The target, glutathione-specific gamma-glutamylcyclotransferase from Saccharospirillum: MWVFGYGSLIWNPEMAVVEDGAASLAHYRREMCIKATVHRGSPEQPGLVLGIRYQAGGCCEGHAFRLDQAQLQPSLHRLIERELVTDCYVPLWLPIDLSDGRSVSALTMVVNESHPQFVQPDLDDKVEMIRHAVGGRGSSRDYLLNIARHLSENDIRDAEIESLVVRLQSQRNHRHVFE

The starting binder, a 126-residue nanobody: EVQLVESGGGLVQAGDSLRLSCTASGRISGQSAVAWFRQAPGKEREFVSVIIPFLGYTDYADSVRGRFSISADSAKNTVYLQMNSLKPEDTAVYYCAVSEKSSIRRLRNQVKDLHWGQGTQVTVSS

Here is the predicted structure of the unmutated complex.
């Protein structure tokens, strides 16, 4: 049984794994599109958390984990409690390409676009939400920067994450010009 | 709306086996969590077993581990509970419940939000 990680699963799987490696998922993209009101924000000042969404022709680079069959049920229990406590994600079996040339079916947590917490702010609004939101596990800003660091350490480039980081950092040094 | 019908209960002797069935009148998503609970006379309703067919996930209460087995037949829209080596303490009304969400926490902590069946009586005599 394979699991595809595109976010924190990459560096902190919390599963019994017998095999792992770089992988790609065709026709999906990473996006900061889930409103965070508990861990990385509040109801009054919501932040954003990561998901993936279908995009024809897109590609999402990530990591694949093959679960230890002897510990499969405990590993699934932890994954369910971690990812499926809310309805923000939907589990799907999707084909992924492993870096060694294999193609496997992997369990993947995809954004539930019918969920009220699914949001698509424009880029400027995303940056402002990420800049200011703080929740029980810390700031939305630190969440984004941690994702960006770990993706870079795994040789993963992501246009959405990089664009947000660039804008977040450059805006702290700019003055607004009114027109 | 989903309606759940349990069947397969009855009177048996200790050591016997029974198979319970939970059949839904409407489509149940394979991503749904389907669980068995039981309520013995004078006791609160307790968790017995859960399956999430889409994930290949199953779990059991410690009191039934190794004796009971949960399975699903998606073509028949049915979940089964195979109960082996039955004991008098297994005597209870057995209820099937469905969560439209895959969260097992809801099965244990938010039972009022589940869709429940009417129950089937299992009586195990010594």
């Amino acid at each position: 049984m394979w699991v595809f990680g595109y976010g924190s699963l990459i560096w902190n799987p919390e599963m019994a794994v017998v095999e792992d490696g770089a992988a790609s998922l065709a026709h999906y993209r990473r996006e900061m599109c889930i409103k965070a009101t508990v861990h990385r924000g509040s109801p009054e000042q919501p932040g954003l958390v990561l998901g993936i969404r279908y995009q024809a022709g897109g590609c999402c680079e990530g990591h694949a984990f093959r679960l230890d069959q002897a510990q499969l049920q405990p590993s699934l229990h932890r994954l369910i409690e971690r990812e499926l406590v809310t309805d923000c994600y939907v589990p799907l079996w999707l084909p992924i390409d492993l870096s060694d040339g294999r193609s496997v079916s992997a369990l993947t947590m995809v954004v539930n676009e019918s969920h009220p917490q699914f949001v698509q702010p424009d880029l400027d609004d995303k940056v402002e939400m990420i800049r200011h939101a703080v929740g029980g596990r810390g700031s939305s800003r630190d969440y984004l920067l941690n994702i960006a660091r770990h993706l870079s350490e795994n040789d993963i480039r992501d246009a959405e994450i990089e664009s947000l980081v660039v804008r977040l950092q450059s805006q702290r040094n700019h003055r607004h010009v009114f027109e | 709306e989903v309606q759940l019908v349990e069947s397969g209960g009855g009177l048996v002797q200790a050591g016997d086996s029974l198979r319970l069935s939970c059949t839904a009148s409407g489509r149940i998503s394979g991503q749904s969590a389907v669980a068995w609970f039981r309520q013995a006379p004078g006791k609160e309703r307790e968790f017995v077993s859960v399956i999430i067919p889409f994930l290949g996930y199953t779990d059991y209460a410690d009191s039934v581990r190794g004796r009971f087995s949960i399975s699903a037949d998606s073509a028949k829209n049915t979940v089964y509970l195979q109960m082996n080596s039955l004991k008098p303490e297994d005597t209870a009304v057995y209820y099937c419940a469905v969560s439209e969400k895959s969260s097992i926490r809801r099965l244990r902590n938010q039972v009022k939000d589940l869709h429940w069946g009417q129950g089937t009586q299992v009586t195990v005599s010594s």

The site on the target spanned a helix bearing Gln73, Leu76, His77, Ile80 and Glu81, a loop bearing Leu84, Val85 and Asp87, and strands bearing Val90 to Trp93 and Leu107. The nanobody met it mainly through CDR2 and CDR3. Numbering here is sequential along each chain and follows no antibody scheme.

All structures and binding effects were computed; none was measured. Each design was compared with the baseline, the best design up to that point.

## Design 1: K101Y

Lys101 in CDR3 lay against the target's Asp87 and formed a salt bridge with it. Swapping it for tyrosine left the score essentially unchanged, and the baseline stood. The ring still touched Asp87, while the binder's Ile104 lost contact with the target's His77. The charge pair appeared dispensable.

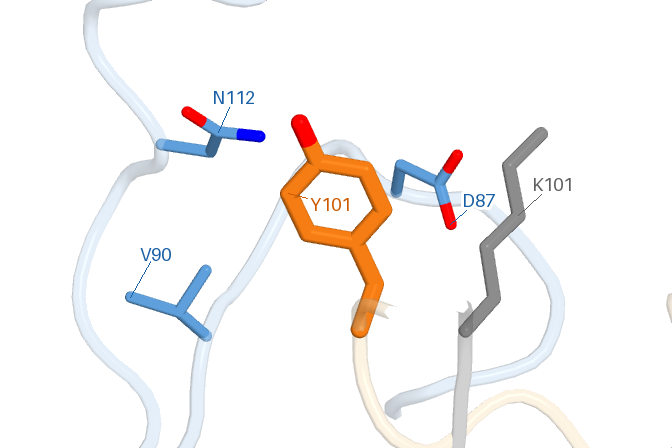
K101Y, with the old side chain gray, the new one orange, and target residues Asp87, Val90 and Asn112 blue. Here and below, any dashes link polar atoms that lie close in one sampled model; the text counts only contacts that most of the models share.

## Design 2: S103N

Ser103 in CDR3 only grazed the target's Leu84 and Val85. The asparagine design was superior by the score and became the baseline. Asn103 rested on Val85 and hydrogen-bonded to its backbone, probably because the longer amide reached where serine could not. Elsewhere in the binder, Arg105 gained contact with Val85, Lys101 lost its salt bridge, and Ile104 left the target's His77.

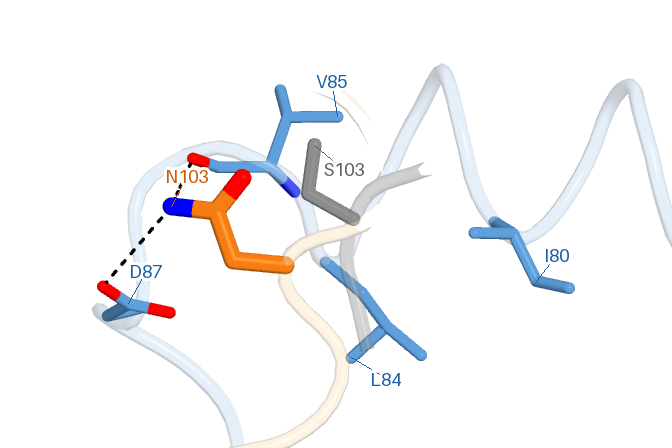
S103N beside target residues Leu84, Val85 and Asp87.

## Design 3: T58R

Thr58 in CDR2 hydrogen-bonded through its backbone to the target's Gln73. With arginine there, predicted binding was about the same, and the swap was not kept. The bond persisted, as suited an interaction made by the main chain.

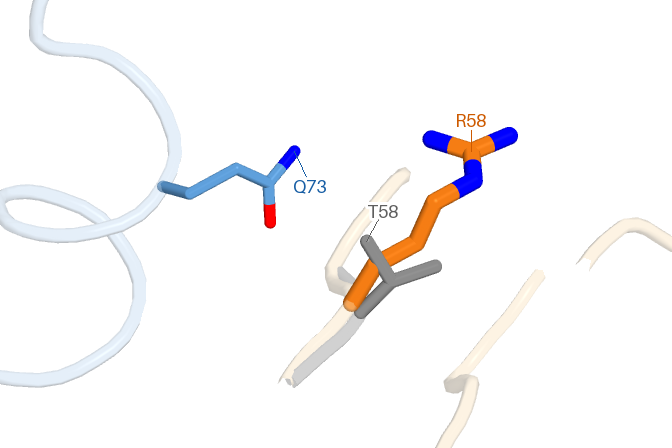
T58R beside the target's Gln73.

## Design 4: L55P

Leu55 in CDR2 nestled among the target's Ile80, Pro91 and Leu107. The proline design was expected to be a far weaker binder. It could not be placed reliably on the target. Proline probably withdrew nonpolar bulk from this patch, and may also have distorted the loop.

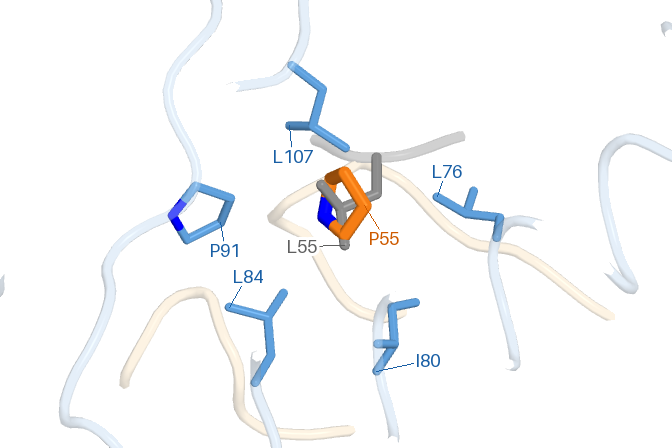
L55P with target residues Ile80, Pro91 and Leu107.

## Design 5: T58P

Proline replaced Thr58, the backbone partner of the target's Gln73. By the score, this design was far inferior, and no dependable binding geometry emerged. Since arginine had been tolerated, the likely cause was proline's effect on the main chain, where it removes the amide hydrogen and restricts rotation.

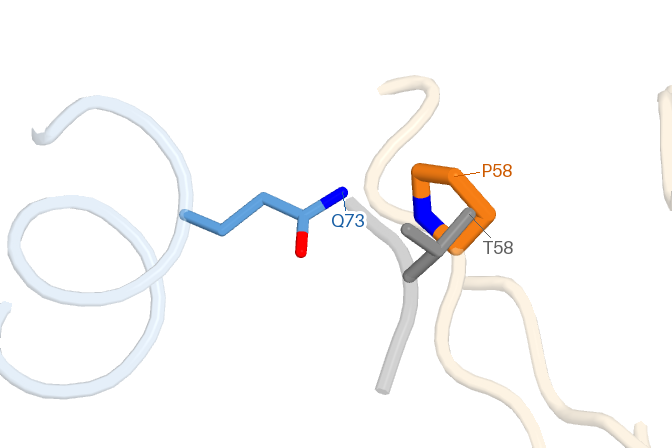
T58P with the target's Gln73.

## Design 6: S102H

Ser102 in CDR3 brushed the target's Ile80, Leu84 and Pro91. A histidine design scored level with the baseline and was set aside. His102 leaned on Leu84 and Pro91, and the binder's Lys101 regained its salt bridge. The cost of burying a polar ring may have offset these added contacts.

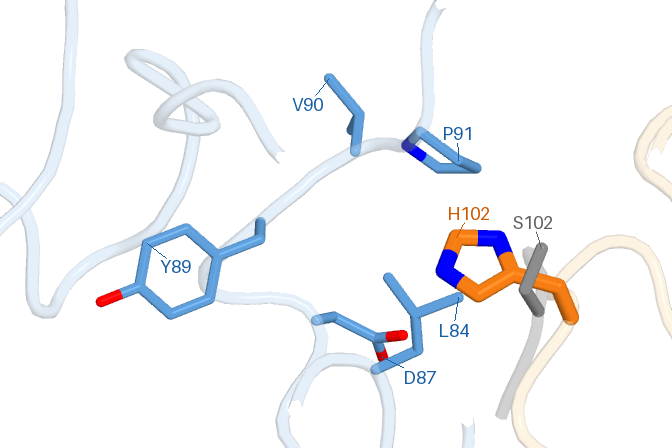
S102H near target residues Leu84, Asp87 and Pro91.

## Design 7: D59Q

Asp59 in CDR2 made only marginal contact with the target's His77. Glutamine in its place gave a much weaker predicted binder, with no trustworthy model of the complex. So slight a contact did not explain the loss; the aspartate may have supported the nanobody's own conformation.

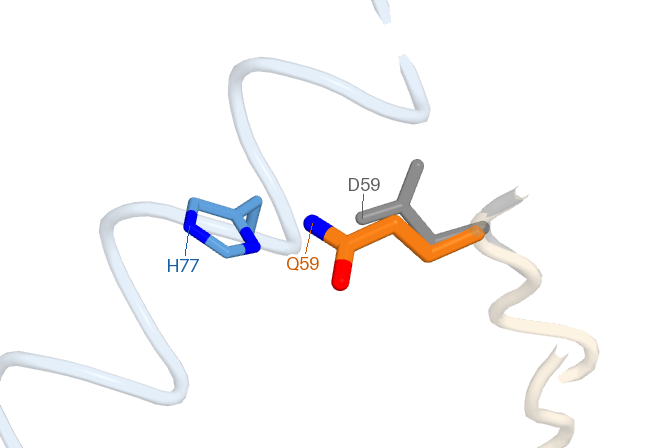
D59Q, laid onto the earlier design's pose, near the target's His77.

## Design 8: I104L

Ile104 in CDR3 sat against the target's Ile80. Swapping it for leucine produced a design expected to be a stronger binder, which became the baseline. Leu104 touched the same residue, so the contacts alone offered no explanation. Moving the branch point outward may have improved the fit to the helix.

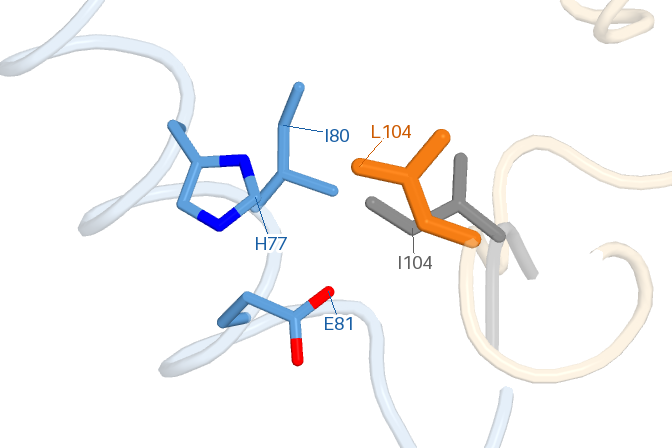
I104L beside target residues His77, Ile80 and Glu81.

## Design 9: Y57M

Tyr57 in CDR2 lay across the target's Leu76, His77 and Ile80 and hydrogen-bonded to His77. Methionine proved far inferior by the score, and the binder's position became uncertain. A flexible nonpolar chain apparently could not stand in for a flat ring with a hydroxyl.

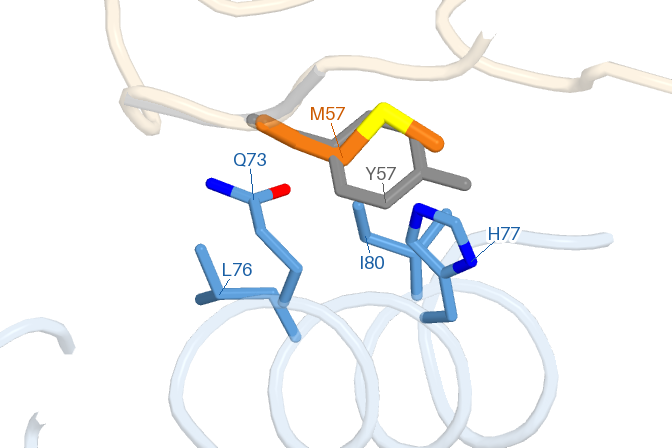
Y57M with target residues Leu76, His77 and Ile80.

## Design 10: N103A

The binder's Asn103, which touched the target's Val85 and bonded to its backbone, was swapped for alanine. Predicted binding weakened. Ala103 lost both interactions and merely skimmed the target's Asp87. Like the comparison with serine, this suggested that the position needed both reach and a polar tip.

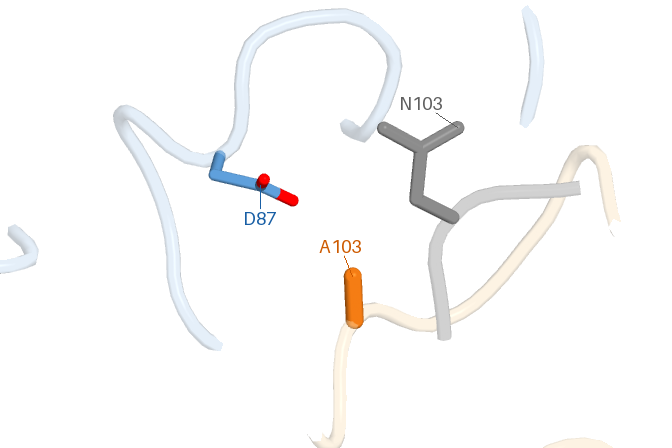
N103A near the target's Asp87, with the old binder laid onto the new pose.

## Design 11: L104Y

Tyrosine replaced Leu104, the CDR3 residue resting on the target's Ile80. The result was inferior by the score. Tyr104 still met Ile80, but the binder's Lys101 and Asn103 lost their close packing with the target's Asp87 and Val85, respectively. The larger ring probably nudged its neighbors out of place.

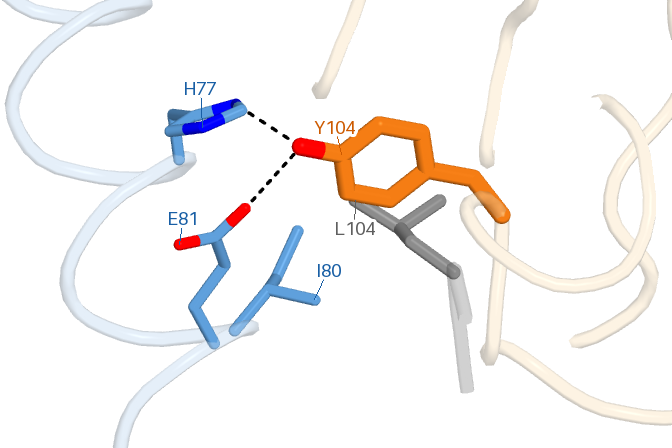
L104Y beside target residues His77, Ile80 and Glu81.

## Design 12: Y57L

This swap put leucine where Tyr57 met the target's Leu76, His77 and Ile80. A far weaker binder was predicted, and modelling yielded no reliable arrangement. Together with methionine, leucine suggested that hydrophobicity alone was insufficient, though neither swap separated the value of the ring from that of the hydrogen bond.

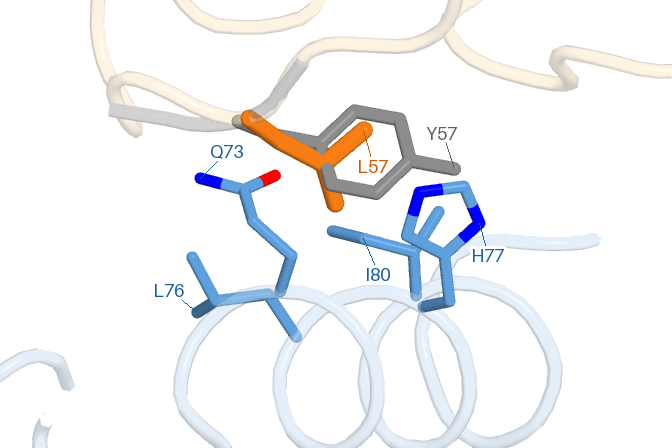
Y57L with target residues Leu76, His77 and Ile80.

## Design 13: T58I

Thr58, linked by its backbone to the target's Gln73, was exchanged for isoleucine. The score hardly moved, and threonine stayed. Ile58 preserved the bond, again implying that the main chain mattered more here than side-chain polarity.

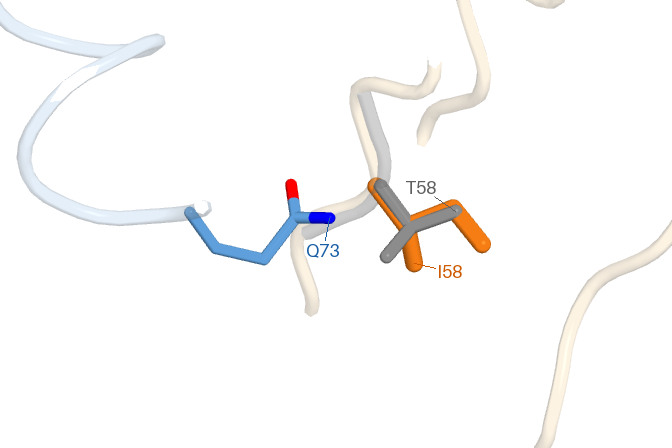
T58I beside the target's Gln73.

## Design 14: I52Q

Ile52 in CDR2 scarcely reached the target's Ile80. By the score, the glutamine design was far inferior to the baseline. Gln52 made no consistent contact with the target, a change too small to explain the outcome. Isoleucine may have braced the binding loops through nonpolar packing that an amide could not supply.

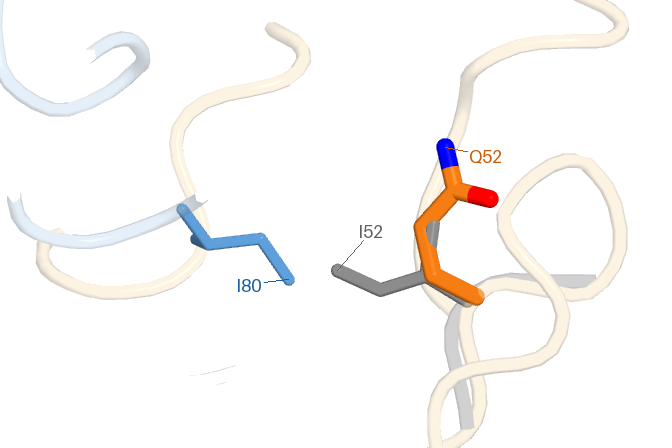
I52Q near the target's Ile80.

## Design 15: S102L

Leucine replaced Ser102, which lightly touched the target's Ile80, Leu84 and Pro91. This design was superior by the score and was carried forward as the baseline. Leu102 settled against Leu84, while the binder's Arg105 lost contact with the target's Val85. Histidine had also reached Leu84 without benefit, so leucine's nonpolar character or shape was the likely advantage.

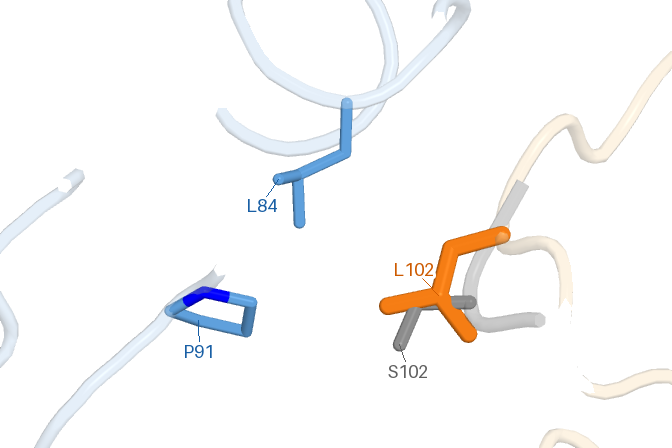
S102L beside target residues Leu84 and Pro91.

## Design 16: F54N

Phe54 in CDR2 covered the target's Pro91, Leu92 and Trp93, and its backbone hydrogen-bonded to Trp93. The asparagine design was expected to be a weaker binder and was dropped. Asn54 kept the backbone bond but lost the packing, which suggested that the ring's broad nonpolar face contributed in its own right.

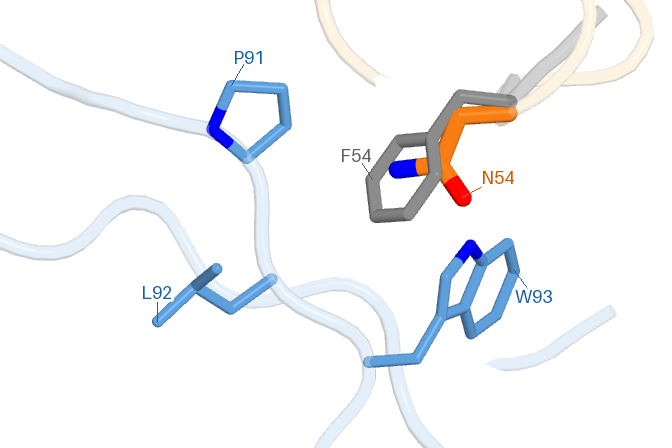
F54N with target residues Pro91, Leu92 and Trp93.

## The final design

The best design combined S102L, S103N and I104L. It was far superior to the start by the score, and its interface was predicted with confidence.

Its sequence: EVQLVESGGGLVQAGDSLRLSCTASGRISGQSAVAWFRQAPGKEREFVSVIIPFLGYTDYADSVRGRFSISADSAKNTVYLQMNSLKPEDTAVYYCAVSEKLNLRRLRNQVKDLHWGQGTQVTVSS

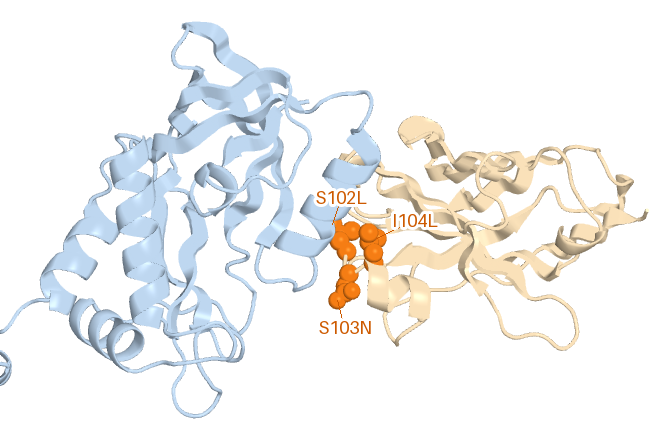
The whole final complex, with the target pale blue, the binder pale orange, and the side chains changed by S102L, S103N and I104L as orange spheres.

Against this target, the predictions favored a binder with a hydrophobic and aromatic CDR2: Phe54 over the target's strand, Leu55 between strand and helix, and Tyr57 along the helix, bonded to its His77. In CDR3 they favored leucines at 102 and 104, facing the target's Leu84 and Ile80, with an asparagine between them to reach the backbone of the target's Val85. Binder position 101 tolerated tyrosine, and position 58 tolerated arginine or isoleucine.

The predictions argued against proline at binder positions 55 and 58, against trading the rings at 54 and 57 for the nonaromatic side chains tried, and against alanine at 103 or a bulky ring at 104. They also favored keeping the binder's Ile52 and Asp59, where glutamine was very costly even though both residues hardly met the target.